Side-chain substitutions in a minibinder against a DUF5615 family PIN-like protein

The target, a DUF5615 family PIN-like protein from a Candidatus Gottesmanbacteria bacterium: MRHRRFKLLLDENMAPRERFPILNSRHDVRHLVHDLNLSGITDDQVYAIARKTRRIIVTFNRKHFAPMSGKSKETGIFAVSPTISNGQIDTKVVALLSHHPPLFFYGKIQMITGSI

The starting binder, a helical protein of 94 residues: SEEEREKLLDKADDNLFYAEMYFALAKDFPKNKKAKEWRKKLKKYYKKFLKYYKKGDPEDDEDYGKKEIEKELNDEELLEIIGKAFEKWRKKNQ

The site on the target combines the hydrophobic Leu36, Leu38, Ala48 and Ile49 with the polar Asp35, Asn37, Asp44, Gln45 and Thr53 and the basic Arg30, Arg51, Lys52, Arg54 and Arg55. The binder meets it mainly through helix 1, where Met21, for example, lies against the target's Leu36, Leu38 and Ile49. The following loop and helix 4 add further contacts.

Every structure here is computed, and every verdict on binding comes from a predicted score for the interface, not from measurement. Each mutant is made from the current lead, initially the starting binder, and is compared with it.

1. Changing aspartate 28 to glutamate, in helix 1, gives a mutant that scores above the starting binder. Asp28 forms a salt bridge with the target's Arg51, and Glu28 keeps that pairing while also resting against the target's Ala48. The extra methylene probably lets one side chain supply both charge and packing. Elsewhere, the binder's Arg90 is no longer close to the like-charged target Arg54. This mutant becomes the current lead.

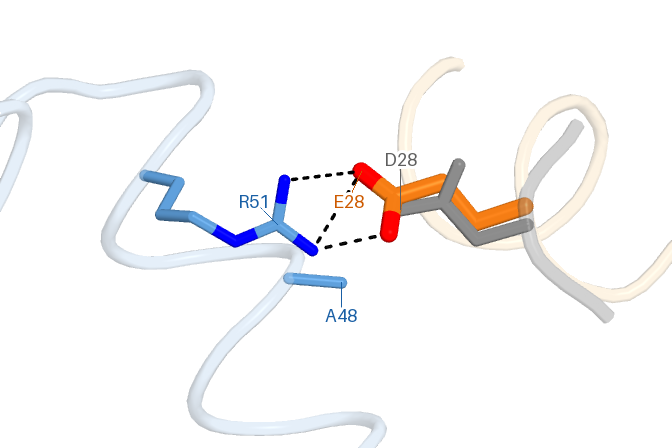
Aspartate 28 to glutamate beside the target's Ala48 and Arg51, with the old side chain in gray, the new one in orange and target residues in blue. Only one of the repeated predictions is pictured each time, with dashes for its possible hydrogen bonds; the text goes by what most predictions agree on, which may be fewer bonds.

2. With phenylalanine 23 to tyrosine and glutamate 28 to arginine, the predicted effect is strongly negative. In the lead, Phe23 lies against the target's Lys52 and Glu28 pairs with its Arg51, whereas the mutant cannot be placed reliably on the target. Setting a positive charge opposite Arg51 is a likely cause, although the added hydroxyl at position 23 may contribute. Neither substitution is kept.

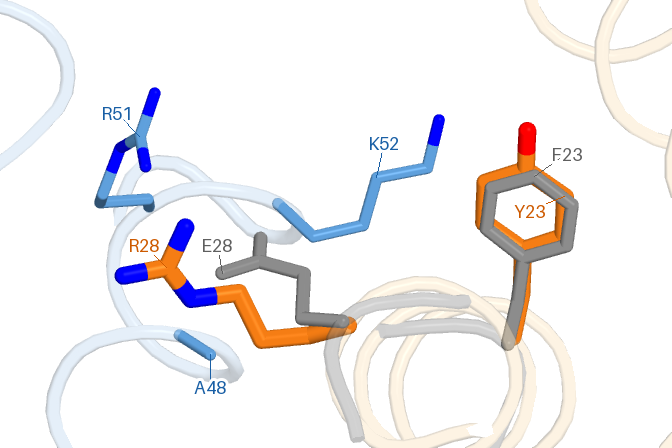
Phenylalanine 23 to tyrosine and glutamate 28 to arginine, with the target's Ala48, Arg51 and Lys52.

3. The mutant combining glutamate 28 to phenylalanine with phenylalanine 86 to tryptophan scores far below the current lead, and is dropped. Its position on the target is uncertain. A phenyl ring at 28 cannot form the salt bridge to the target's Arg51, and tryptophan enlarges a helix 4 side chain that already touches the target's Lys52. Either could be responsible.

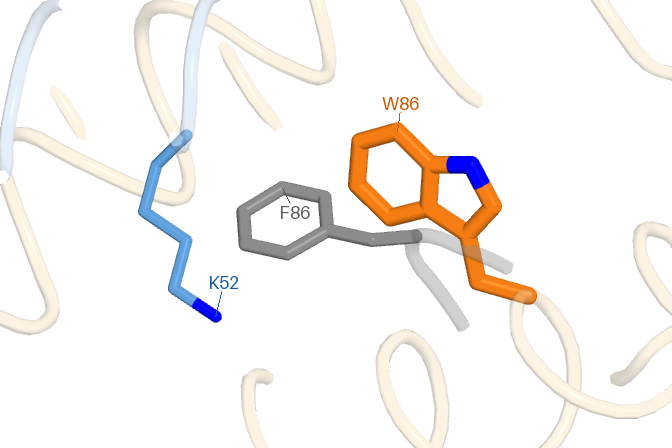
Phenylalanine 86 to tryptophan near the target's Lys52.

4. Phenylalanine 29 to leucine, together with arginine 90 to leucine, is greatly inferior by the score. No dependable complex emerges, and the lead stands. Phe29, in the loop after helix 1, normally covers the target's Asp44, Gln45 and Ala48, while Arg90 hydrogen-bonds to the backbone of the target's Lys52. Leucine offers neither a broad ring nor a side-chain hydrogen bond donor, so two interactions are put at risk at once.

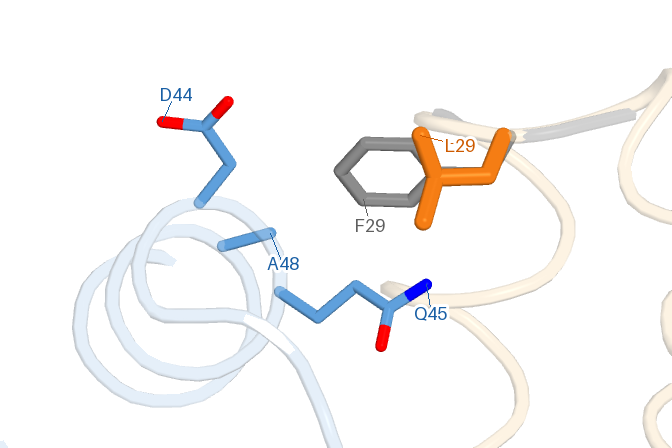
Phenylalanine 29 to leucine, with the mutant laid onto the earlier design's pose beside the target's Asp44, Gln45 and Ala48.

5. For phenylalanine 29 to tyrosine alone, the predicted effect is large and negative. One added hydroxyl is enough to leave the model without a convincing docking arrangement. The ring's place against the target's Asp44, Gln45 and Ala48 may have no room for it, or may bury it without a partner. Even a conservative substitution can be costly, and Phe29 stays.

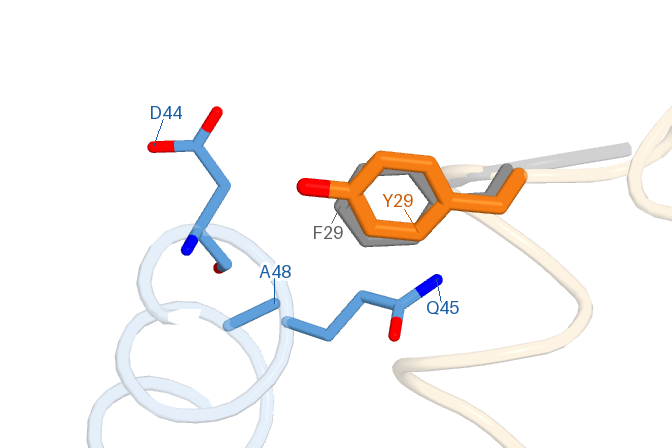
Phenylalanine 29 to tyrosine, with the target's Asp44, Gln45 and Ala48.

6. A mutant carrying phenylalanine 17 to tyrosine and alanine 24 to isoleucine scores about level with the current lead. Phe17 touches the target's Leu36, Thr53 and Arg55; Tyr17 keeps Leu36, gives up Thr53 and hydrogen-bonds to Arg55. Ile24 stays against the target's Lys52 but exchanges Ala48 for Ile49.

Neighbors adjust too. The binder's Met21 reaches the target's Thr53, and its Tyr22 gains contact with Leu38 and a hydrogen bond to the Asn37 backbone. Meanwhile the binder's Tyr18 loses its bond to the target's Asp35 backbone, and its Phe23 and Phe86 leave Lys52. Gains and losses appear to cancel, and the lead is unchanged.

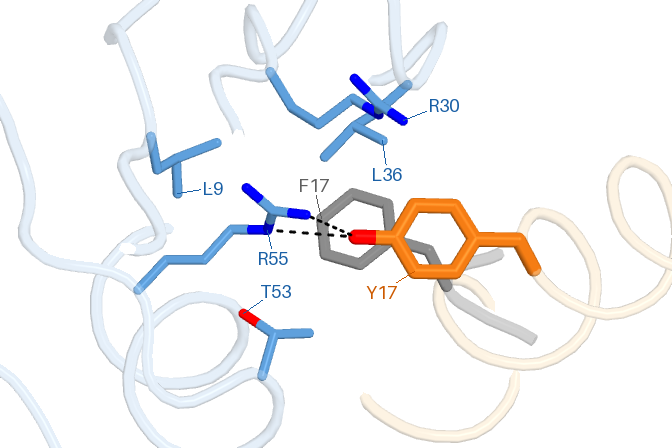
Phenylalanine 17 to tyrosine among the target's Arg30, Leu36, Thr53 and Arg55.

7. Substituting glutamate 28 to tryptophan puts the score far below that of the lead, with no trustworthy placement of the binder. The bulky, neutral indole replaces an acid that paired with the target's Arg51 and fitted against its Ala48. Lost charge, crowding or both may explain this, and the same reasoning could apply to phenylalanine in mutant 3. Glu28 is retained.

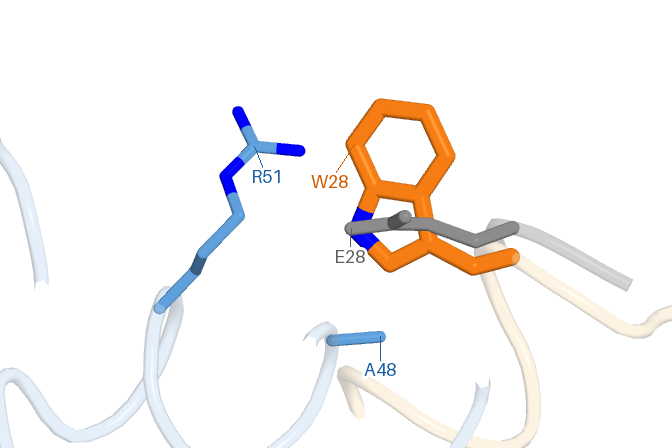
Glutamate 28 to tryptophan beside the target's Ala48 and Arg51.

8. When alanine 24 to leucine accompanies phenylalanine 29 to leucine, the result is far inferior by the score and is set aside. The lead's Ala24 sits against the target's Ala48 and Lys52, and its Phe29 against Asp44, Gln45 and Ala48, but the mutant has no well-defined complex. Mutant 6 accommodates a larger residue at 24, and Leu29 also appears in mutant 4, so suspicion falls on the missing ring, without proof.

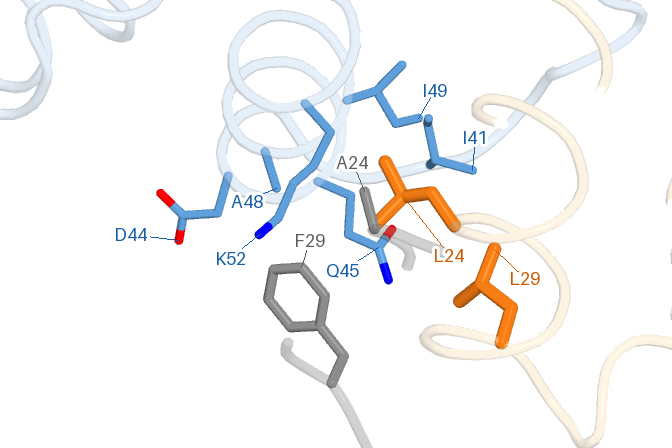
Alanine 24 to leucine and phenylalanine 29 to leucine, with target residues including Asp44, Gln45, Ala48 and Lys52.

9. Tyrosine 18 to methionine plus tyrosine 22 to methionine has a strongly negative predicted effect. Tyr18 lies on the target's Leu36 and hydrogen-bonds to its Asp35 backbone, whereas Met18 only grazes Leu36. Met22 makes fuller contact with the target's Leu38 than Tyr22 does, but this apparently cannot offset what is given up with the two tyrosines. Both substitutions are discarded.

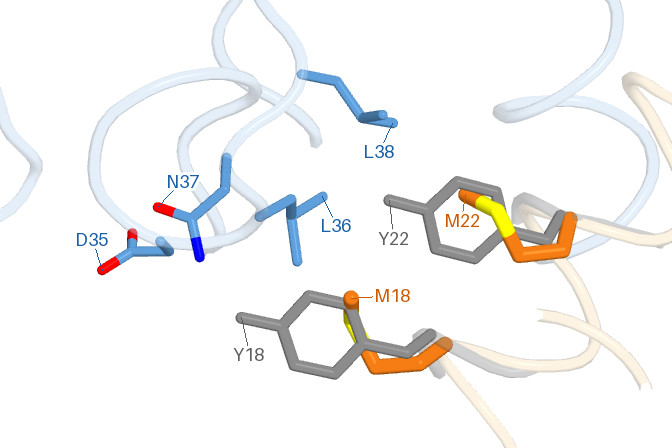
Tyrosine 18 to methionine and tyrosine 22 to methionine, near the target's Asp35, Leu36, Asn37 and Leu38.

10. Tyrosine 18 to phenylalanine, paired with phenylalanine 86 to methionine, is superior by the score, and both substitutions enter the current lead. Phe18 remains against the target's Leu36 but loses the hydrogen bond to Asp35, and Met86 only brushes the target's Lys52, which Phe86 contacted fully. These losses do not explain the gain, and neither substitution can be credited alone. Read alongside mutant 9, the result suggests that the ring at 18 matters more than its hydroxyl.

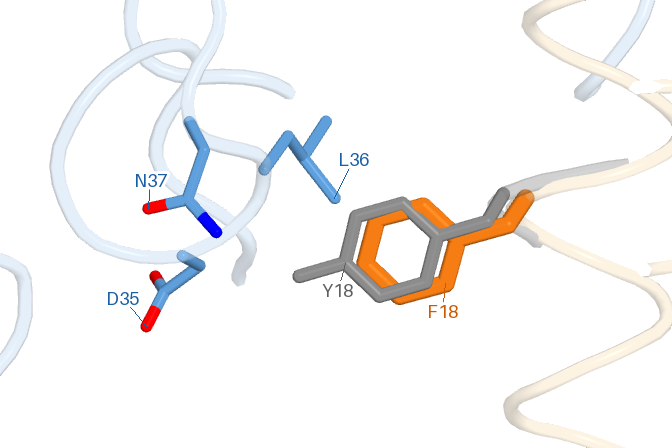
Tyrosine 18 to phenylalanine beside the target's Asp35, Leu36 and Asn37.

11. Introducing phenylalanine 23 to histidine and leucine 25 to glutamine yields a mutant that scores far below the lead and is not pursued. The prediction settles on no clear complex. In the lead, Phe23 contacts the target's Lys52, and Leu25 its Gln45 and Ile49. Both replacements are more polar, which plausibly suits neither the hydrocarbon stem of a lysine nor the surface of an isoleucine.

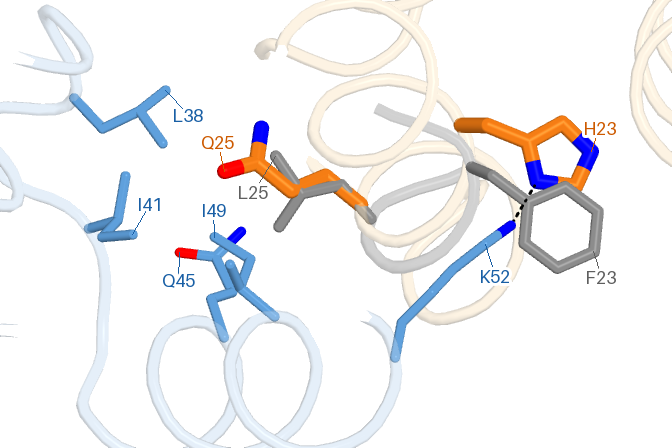
Phenylalanine 23 to histidine and leucine 25 to glutamine, with target residues including Gln45, Ile49 and Lys52.

12. The predicted effect of glutamate 20 to histidine with leucine 25 to valine is sharply negative. The docking again becomes uncertain, and the lead is retained. Glu20 lies along the target's Lys52, where its negative charge may be helpful. Valine is shorter than leucine and less suited to a helix, so it may fail to reach the target's Gln45 and Ile49. The two effects cannot be separated.

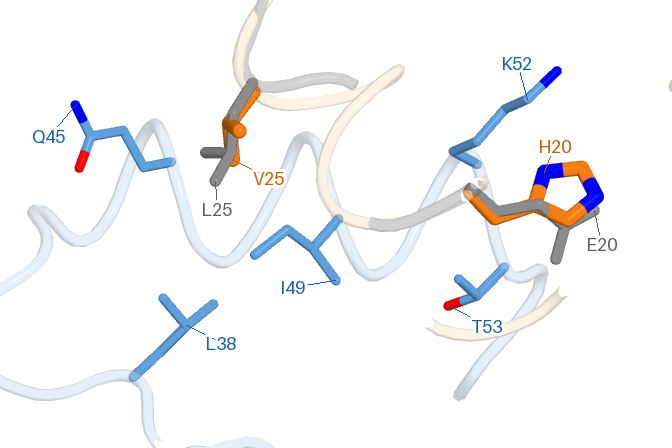
Glutamate 20 to histidine and leucine 25 to valine, with the mutant laid onto the earlier design's pose near the target's Gln45, Ile49 and Lys52.

13. Leucine 25 to methionine with glutamate 28 to aspartate is much inferior by the score, gives no reliable complex and is not carried forward. Aspartate pairs with the target's Arg51 in the starting binder, so that reversion alone seems unlikely to explain so large a fall. Flexible methionine may fit the target's Gln45 and Ile49 less well than branched leucine, although it is not tested separately.

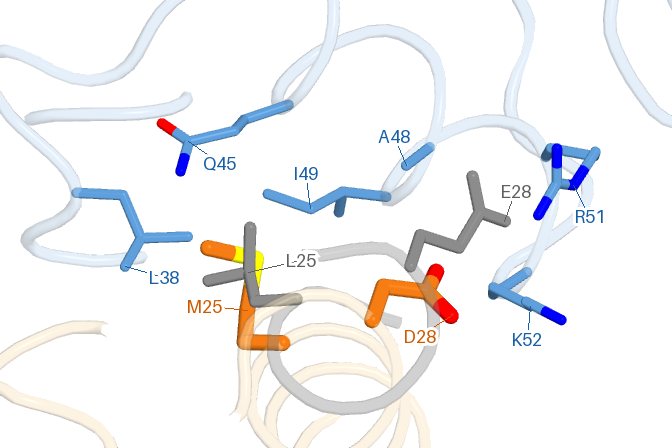
Leucine 25 to methionine and glutamate 28 to aspartate, with target residues including Gln45, Ala48, Ile49 and Arg51.

14. With phenylalanine 18 to valine and glutamate 28 to serine, the mutant scores far below the current lead. Val18 loses the target's Leu36 and finds no other stable partner. Ser28 has no salt bridge to the target's Arg51 and scarcely reaches its Ala48. Both side chains seem too short, and a new contact between the binder's Phe17 and the target's Arg30 does not compensate. The lead remains.

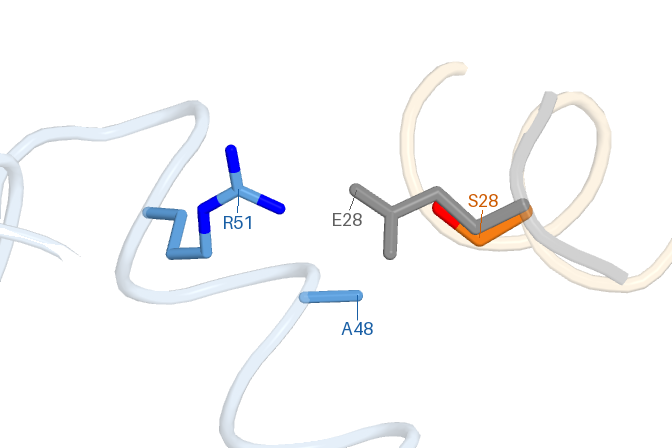
Glutamate 28 to serine beside the target's Ala48 and Arg51.

15. On its own, phenylalanine 23 to arginine has a large negative predicted effect, so Phe23 is kept. The ring rests against the target's Lys52, whereas Arg23 makes no lasting contact with the target. The binder's Leu25 gains the target's Leu38, but its Glu28 comes away from Ala48. Because mutant 6 loses the Phe23 contact without an overall penalty, repulsion from this basic part of the target may matter more than the lost packing.

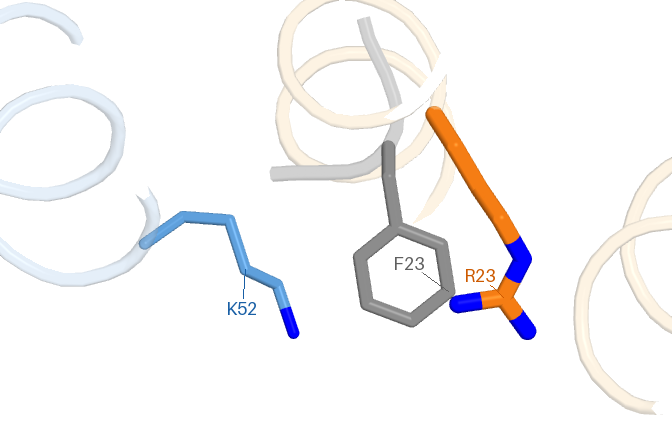
Phenylalanine 23 to arginine near the target's Lys52.

16. Combining phenylalanine 17 to leucine with alanine 85 to glycine gives a mutant that scores far above the current lead and replaces it. Leu17 keeps the contacts of Phe17 with the target's Leu36, Thr53 and Arg55 and adds Arg30. The binder's Asp14 also gains a salt bridge to Arg30, perhaps because the smaller leucine permits a closer approach. Position 85, in helix 4, has no persistent target contact before or after. The contacts therefore point toward Leu17, but an indirect effect of glycine cannot be excluded.

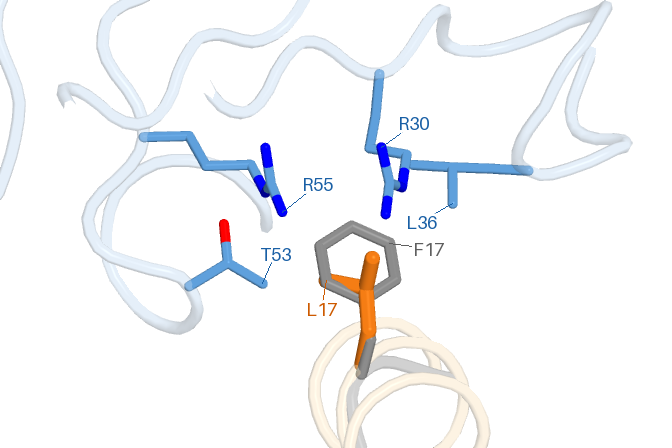
Phenylalanine 17 to leucine among the target's Arg30, Leu36, Thr53 and Arg55.

Mutant 16 is the best design overall. It scores far above the starting binder and has a confidently predicted interface. It carries five substitutions: phenylalanine 17 to leucine, tyrosine 18 to phenylalanine, aspartate 28 to glutamate, alanine 85 to glycine and phenylalanine 86 to methionine.

Its sequence: SEEEREKLLDKADDNLLFAEMYFALAKEFPKNKKAKEWRKKLKKYYKKFLKYYKKGDPEDDEDYGKKEIEKELNDEELLEIIGKGMEKWRKKNQ

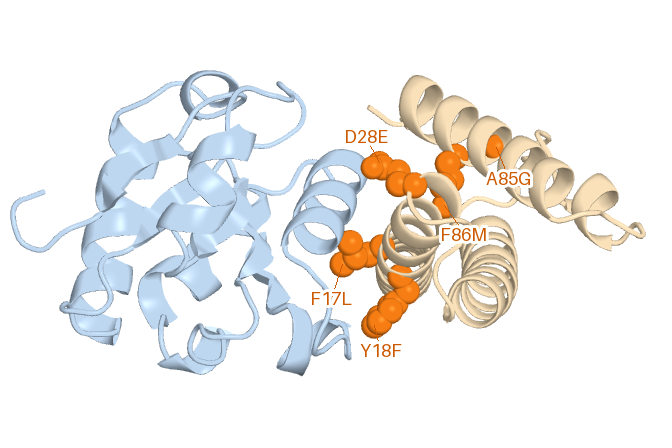
The final complex, with the target in pale blue, the binder in pale orange and side chains that differ from the start as orange spheres.

For this target, the predictions favor a hydrophobic helix face flanked by acidic residues. The best design sets Leu17, Phe18 and Met21 around the target's Leu36, Leu25 against its Gln45 and Ile49, and Phe29 over its Asp44, Gln45 and Ala48. Binder position 28 does best with glutamate, which reaches both Ala48 and Arg51 of the target, and Asp14 pairs with the target's Arg30. The target's Lys52 is surrounded by the binder's Glu20, Phe23 and Ala24, with Arg90 bonding to its backbone despite the nearby positive charges.

The clearest things to avoid, each tested singly, are arginine at binder position 23, tryptophan at 28 and tyrosine at 29. Evidence from paired substitutions also argues, less firmly, against removing the ring at 18 or 29, replacing Leu25, or giving up the negative charge at 28.